# Nanobody substitutions against a PadR domain

The target was a PadR-type transcription regulator domain from a Candidatus Bathyarchaeota archaeon. The site spanned a helical surface, an adjoining loop and nearby strands. Everything said here about binding, structures and outcomes alike, came from computation rather than measurement.

Target: MYFNIIKELYKDDLLKIKMMKMSEMEEELVRGVIRNLSRLIILWILRQESRSGYNVLKEMQRLTEQKFHPGIVYPLLYELEDETFISGEWVRKNKRRIKRYTITEKGKELLNRLHRLFEFPMKEILHDFLSNKNS

Starting nanobody: QVQLQESGGGLVQAGGSLRLSCAASGITLSDYAAAWYRQTPGKQRERIAIIFDDGYTYYVDSVKGRFTISRDDAKNTMYLQMNSLIPEDTAVYYCNLIYFGEDYQEEFWGRGTQVTVSS

A model of the two together, with the target as the first chain:
């Protein structure tokens, strides 16, 4: 029903509004997944080594081959710190300072829970995603 | 000597608009990201908008679509246009300059300007 209507109502303003809403919902879903994956990646990066926010951003870009704006990355760092998954410490060098982040035990526990998720309920789904390049 | 001076605050009725300005002296605005924070009594200071030196902006959800941050690097000044104000926007508003460098971070704060939105 709806697919036939789309073909007949292509220039209808109501159809355009409906198609716009569907696209916006799809984009919001994808952005939400990327935002949550970015939190996971930040925690993983900081589990390897304490880092400044600048170095976290650079490492995210290396690992994902995606360009990240500081305006996306720093709010995520602030949120993770507020939730105590990471902790920040100002380190002074001469007349300058930089904030370095370290993963907490709470943050490590979160990563362990996410690892178990990928091993038990998500493993089959992820295997299917990685295997279906030409479907 | 670095100074940030906010202006444009005051009393406004709900639904009204205000434009805040932050003039910087002793520092070149174009080297910094610029942000507006607000604070209500008994709460932590909240960053509500930020604009980077390349023009990229970010807003918290509570002000998105109503507030617009901008910068005029030639005048060494940044702005916050606040539209459709509600009583919950009542706060002291602070401007803040932030440098997110590879080897260091640096920030400066203004003294704050009161915004009061009456119902």
């Amino acid at each position: 029903m709806y697919f036939n209507i789309i073909k007949e109502l292509y220039k209808d303003d109501l159809l355009k509004i409906k198609m716009m809403k569907m696209s916006e919902m799809e984009e919001e879903l994808v952005r939400g997944v990327i935002r949550n994956l970015s939190r996971l990646i930040i925690l993983w990066i900081l589990r390897q080594e304490s880092r400044s926010g600048y170095n976290v951003l650079k490492e995210m870009q290396r690992l994902t081959e995606q360009k990240f704006h500081p305006g996306i990355v720093y709010p995520l760092l602030y949120e993770l710190e507020d939730e105590t998954f990471i902790s920040g410490e100002w380190v002074r060098k001469n007349k300058r300072r930089i904030k370095r982040y370290t993963i907490t035990e709470k943050g490590k526990e979160l990563l362990n829970r996410l690892h178990r998720l990928f091993e038990f309920p998500m493993k089959e789904i992820l295997h299917d995603f990685l295997s279906n390049k030409n479907s | 000597q670095v100074q940030l001076q906010e202006s444009g605050g005051g009393l406004v009725q709900a639904g009204g608009s205000l434009r805040l300005s932050c003039a910087a002296s002793g520092i070149t605005l174009s080297d910094y990201a610029a942000a507006w924070y607000r604070q209500t009594p008994g709460k932590q200071r909240e960053r509500i908008a930020i604009i980077f030196d390349d023009g990229y902006t970010y807003y918290v959800d509570s002000v998105k679509g109503r507030f617009t941050i901008s910068r005029d690097d030639a005048k060494n000044t940044m702005y916050l246009q606040m539209n459709s104000l509600i009583p919950e926007d009542t706060a002291v508003y602070y401007c803040n300059l932030i440098y997110f460098g590879e080897d260091y971070q640096e920030e400066f704060w203004g003294r704050g300007t009161q915004v009061t939105v009456s119902s």

Numbering runs sequentially along each chain, without an antibody scheme. Substitutions were always in the nanobody, and each step began from the best design so far.

## 1. Positions 52 and 58

CDR2 received leucine in place of Phe52, which lay against the target's His69, Pro70 and Gly71, and tryptophan in place of Tyr58, which rested on target Pro75. The pair was predicted to be severely damaging. No reliable binding geometry emerged, and neither substitution could be blamed individually.

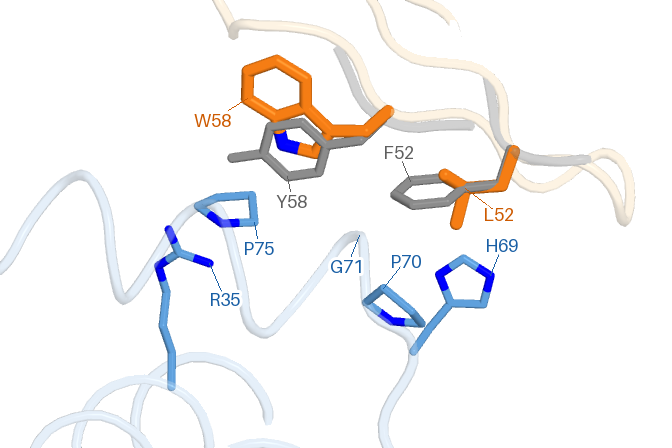
Leu52 and Trp58 overlaid on the earlier pose near His69, Pro70, Gly71 and Pro75, with old side chains gray, new ones orange and target residues blue. Each close-up shows one of several predicted models, with close polar atoms joined by dashes; the text counts only contacts that most of the models share.

## 2. Positions 58 and 105

This step combined valine in place of Tyr58, the neighbor of target Pro75, with tryptophan in place of Gln105. That CDR3 glutamine touched target Trp90 and made a backbone-to-backbone hydrogen bond with target Arg97. The variant scored far below the start, and its placement was too uncertain to interpret.

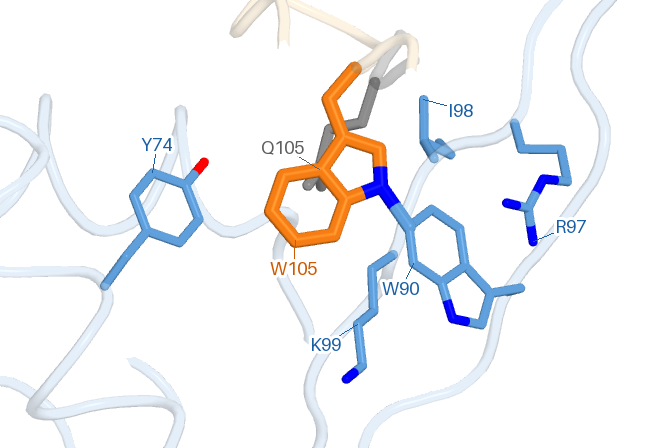
Tryptophan at 105 near target Trp90, Arg97 and Ile98.

## 3. Position 105

Tryptophan in place of Gln105, beside target Trp90 and Arg97, was then tried alone. It was expected to reduce affinity sharply, again without a dependable pose. This substitution sufficed to cause a large loss, perhaps because its double ring fitted poorly beside the target strand.

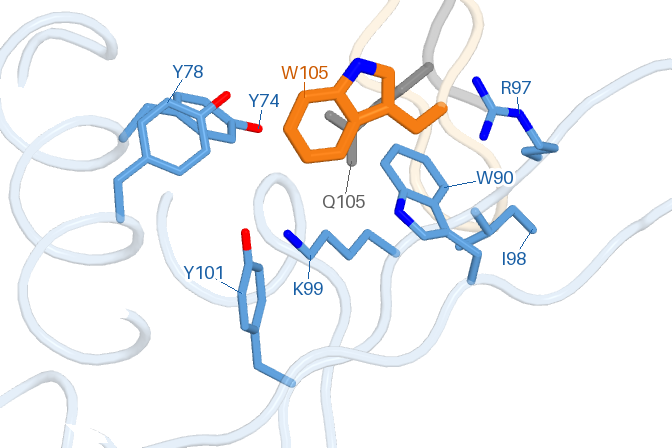
Tryptophan at 105 among target Tyr74, Tyr78, Trp90 and Arg97.

## 4. Positions 54 and 105

Leucine went in place of both Asp54, which hydrogen-bonded to target His69, and Gln105, next to target Trp90 and Arg97. The design underperformed badly in silico. With no credible complex, the two effects could not be separated.

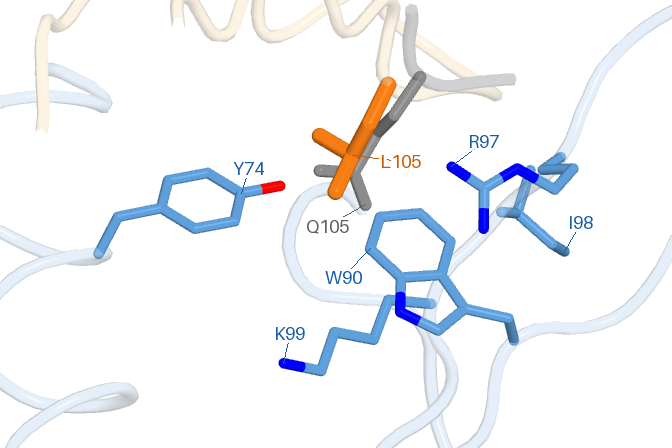
Leucine at 105 near target Trp90, Arg97 and Lys99.

## 5. Position 52

Asparagine in place of Phe52 changed the side chain covering the target's His69, Pro70 and Gly71. It scored below the start, and its pose was uncertain. A small polar amide probably could not replace the ring's broad nonpolar surface.

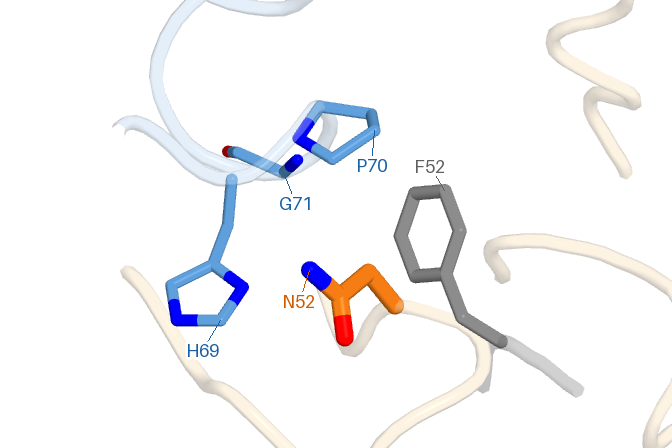
Asparagine at 52 beside target His69, Pro70 and Gly71.

## 6. Positions 54 and 58

Glutamate in place of Asp54, the hydrogen-bond partner of target His69, came with alanine in place of Tyr58, over target Pro75. The pair was predicted to be tolerated, with no clear gain, so the start remained the reference. Glu54 lay against His69, Ala58 still reached Pro75, and nanobody Glu107 gained a salt bridge to target Arg97. Neither the original hydrogen bond nor the ring seemed indispensable.

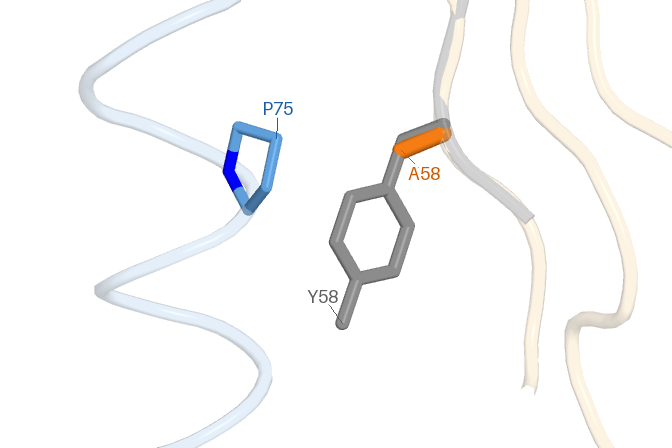
Alanine at 58 near target Pro75, with the old binder overlaid on the new pose.

## 7. Position 104

CDR3 received aspartate in place of Tyr104, which leaned on target Arg96. This was expected to reduce affinity, and no trustworthy pose resulted. Although aspartate complements arginine's charge, a broad ring may have suited that long side chain better.

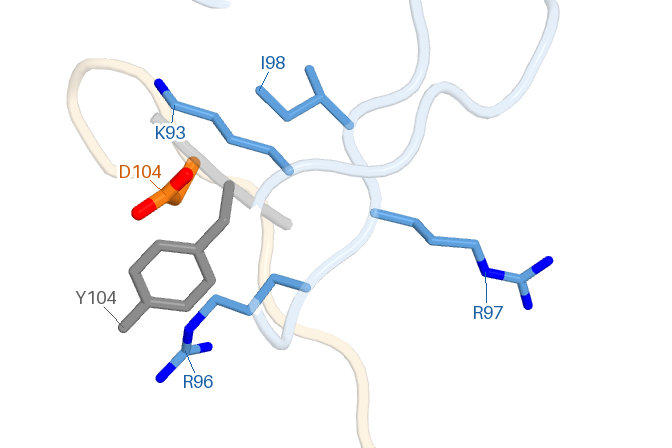
Aspartate at 104 near target Lys93, Arg96 and Arg97.

## 8. Positions 53 and 103

Glutamine in place of Asp53, which had no consistent target contact, accompanied glutamate in place of Asp103, which only grazed target Ile98. The variant outperformed the start in silico and became the best design so far.

Neither position gained contacts, but nanobody Asp54, Phe100 and Gln105 picked up packing against target His69, Tyr78 and Ile98, respectively. The benefit may have been indirect, through loop shape, and could not be assigned to either substitution.

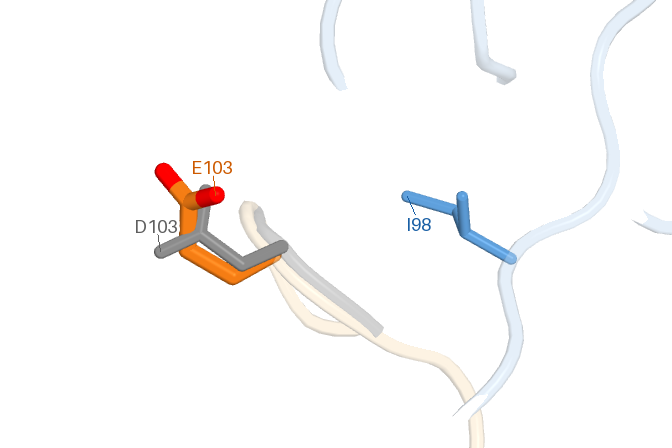
Glutamate at 103 near target Ile98.

## 9. Positions 56 and 107

Phenylalanine went in place of Tyr56, which covered target His69, Gly71 and Ile72, and isoleucine in place of Glu107, which brushed target Trp90 and Arg97. The design scored about level with the best so far and was not kept. Phe56 preserved the tyrosine's contacts and Ile107 settled against Trp90, suggesting that the hydroxyl at 56 mattered little.

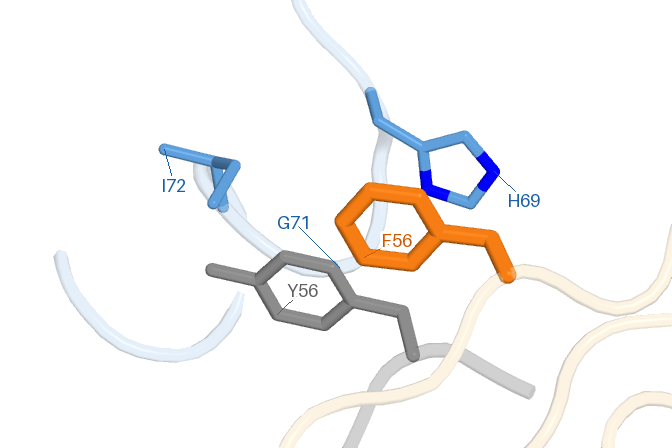
Phenylalanine at 56 beside target His69, Gly71 and Ile72.

## 10. Positions 100 and 101

This step put tyrosine in place of Phe100, which contacted target Tyr74 and Tyr78, and arginine in place of Gly101, marginally touching target Tyr54 and Ile98. Together they were predicted to be damaging.

Tyr100 stayed on Tyr74 and hydrogen-bonded to Tyr78, while Arg101 found no lasting partner. Nanobody Glu106 paired with target Arg96, but Gln105 lost contacts with target Ile98 and the Lys99 backbone, and Tyr56 left target Ile72. The added hydroxyl or the loss of glycine's flexibility may have disturbed the fit.

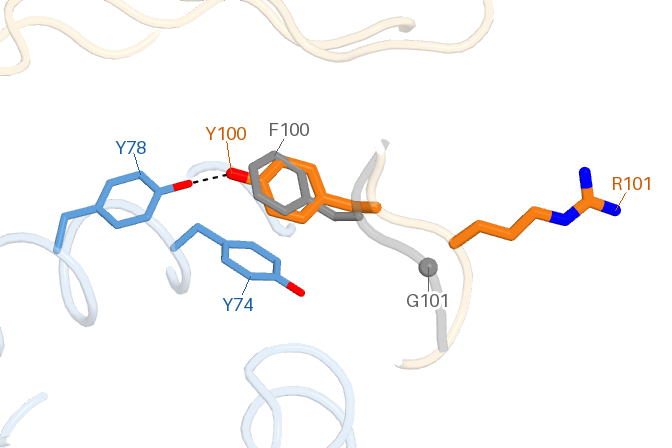
The Tyr100 and Arg101 substitutions, with target Tyr74 and Tyr78.

## 11. Positions 100 and 104

Serine in place of Phe100 was paired with isoleucine in place of Tyr104. The original rings met target Tyr74 and Tyr78, and target Arg96, respectively. A large drop in affinity was predicted, with no convincing pose. Removing both aromatics plausibly cost CDR3 much of its packing.

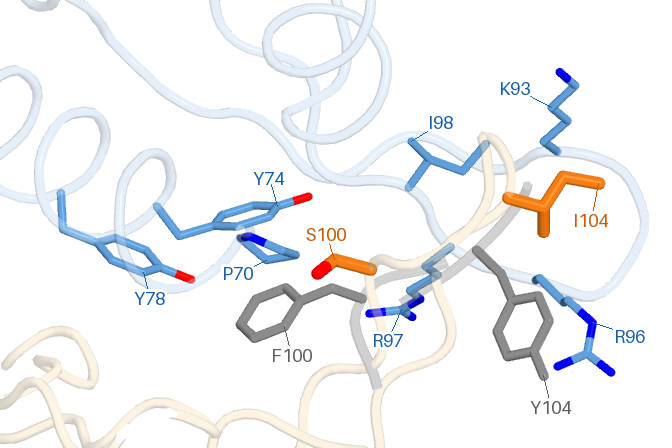
Ser100 and Ile104 near target Tyr74, Tyr78 and Arg96.

## 12. Positions 52 and 58

Serine went in place of Phe52, over target His69, Pro70 and Gly71, and leucine in place of Tyr58, which by then touched target Pro75 and hydrogen-bonded to target Glu79. The variant underperformed in silico. The nanobody shifted, Ser52 scarcely reached Gly71, and Leu58 retained only Pro75. Losing the ring at 52 was a plausible cause, consistent with step 5.

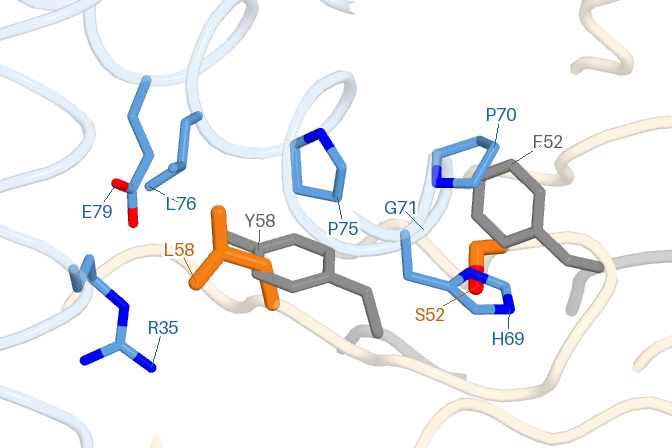
Ser52 and Leu58 near target His69, Gly71, Pro75 and Glu79.

## 13. Positions 54 and 56

Leucine in place of Asp54, which packed against and hydrogen-bonded to target His69, came with aspartate in place of Tyr56, on target His69, Gly71 and Ile72. The pair was expected to enhance affinity and was carried forward.

Leu54 lay against His69 and Asp56 against Gly71. Nanobody Tyr58 gained packing on target Tyr78 and a hydrogen bond to target Asp82, although Phe100 left Tyr78. Exchanging the positions of the acid and the bulky group may have seated CDR2 better.

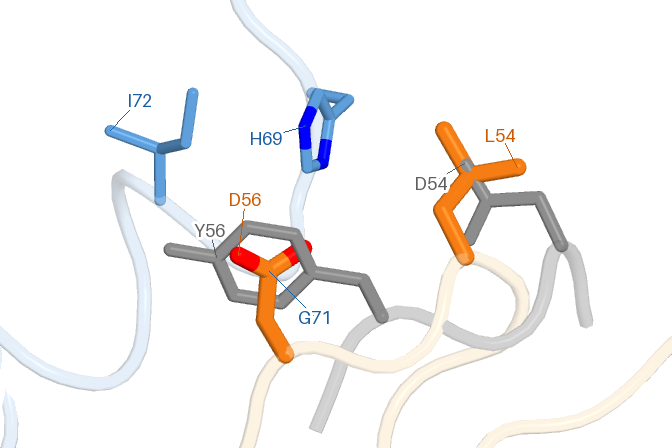
Leu54 and Asp56 beside target His69, Gly71 and Ile72.

## 14. Position 58

Isoleucine went in place of Tyr58, which now contacted target Pro75, Tyr78 and Glu79 and hydrogen-bonded to Asp82. This was predicted to be advantageous and was kept.

Ile58 packed against Tyr78 and Glu79, while the nanobody's framework Arg47 formed a salt bridge with Asp82. Phe52 traded target Pro70 and Gly71 for Tyr78, Gln53 reached target His69, and Asp56 left Gly71. In this background, the smaller side chain probably let CDR2 resettle and opened Asp82 to the arginine.

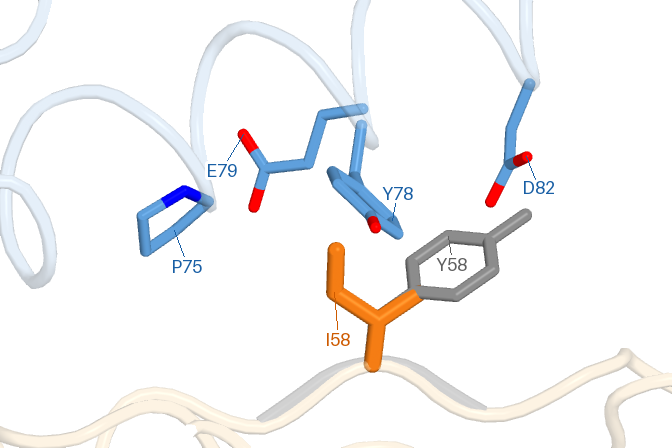
Isoleucine at 58 near target Pro75, Tyr78, Glu79 and Asp82, with the old binder overlaid on the new pose.

## 15. Position 105

Phenylalanine in place of Gln105 changed the residue touching target Trp90 and backbone-bonded to target Arg97. It scored below the best design so far, although both interactions survived. Nanobody Glu102 gained a hydrogen bond to target Tyr54 but lost its salt bridge to target Lys58, and Gln53 left target Gly71. Local contacts did not explain the decline.

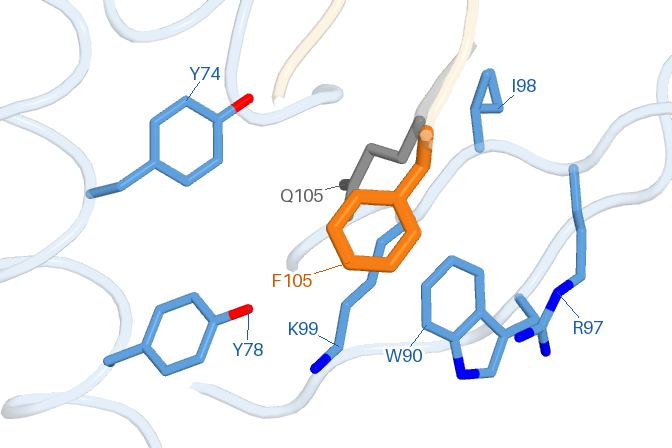
Phenylalanine at 105 near target Trp90, Arg97 and Ile98.

## What the predictions favored

The step 14 design was best overall, scoring far above the start with a confidently modelled interface. It carried Gln53, Leu54, Asp56, Ile58 and Glu103.

Final nanobody: QVQLQESGGGLVQAGGSLRLSCAASGITLSDYAAAWYRQTPGKQRERIAIIFQLGDTIYVDSVKGRFTISRDDAKNTMYLQMNSLIPEDTAVYYCNLIYFGEEYQEEFWGRGTQVTVSS

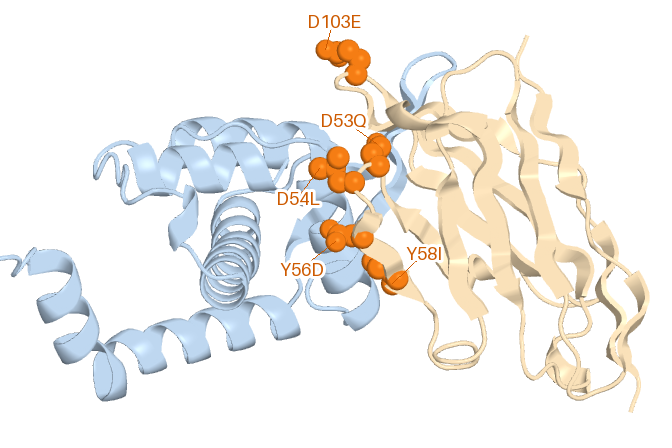
The final complex, with the target pale blue, the nanobody pale orange and side chains differing from the start as orange spheres.

The predictions favored aromatic packing at the center: nanobody Phe52 on target Tyr74, Pro75 and Tyr78, and Phe100 on target Pro70, Tyr74 and Tyr78. Aliphatic Ile50 and Ile58 also covered Tyr78, while Gln53 and Leu54 met the target's His69 and Gly71.

Around this core, the model favored complementary charges, pairing nanobody Arg47, Asp56, Glu102 and Glu107 with target Asp82, Arg35, Lys58 and Arg97, respectively. Along the strands, it favored Tyr104 against target Arg96 and Gln105 against target Trp90, backbone-bonded to Arg97.

The changes to avoid, according to these predictions, were small polar residues at 52, aspartate at 104 and large aromatics at 105. Replacing Phe100 also looked unfavorable, though it was tested only alongside other substitutions.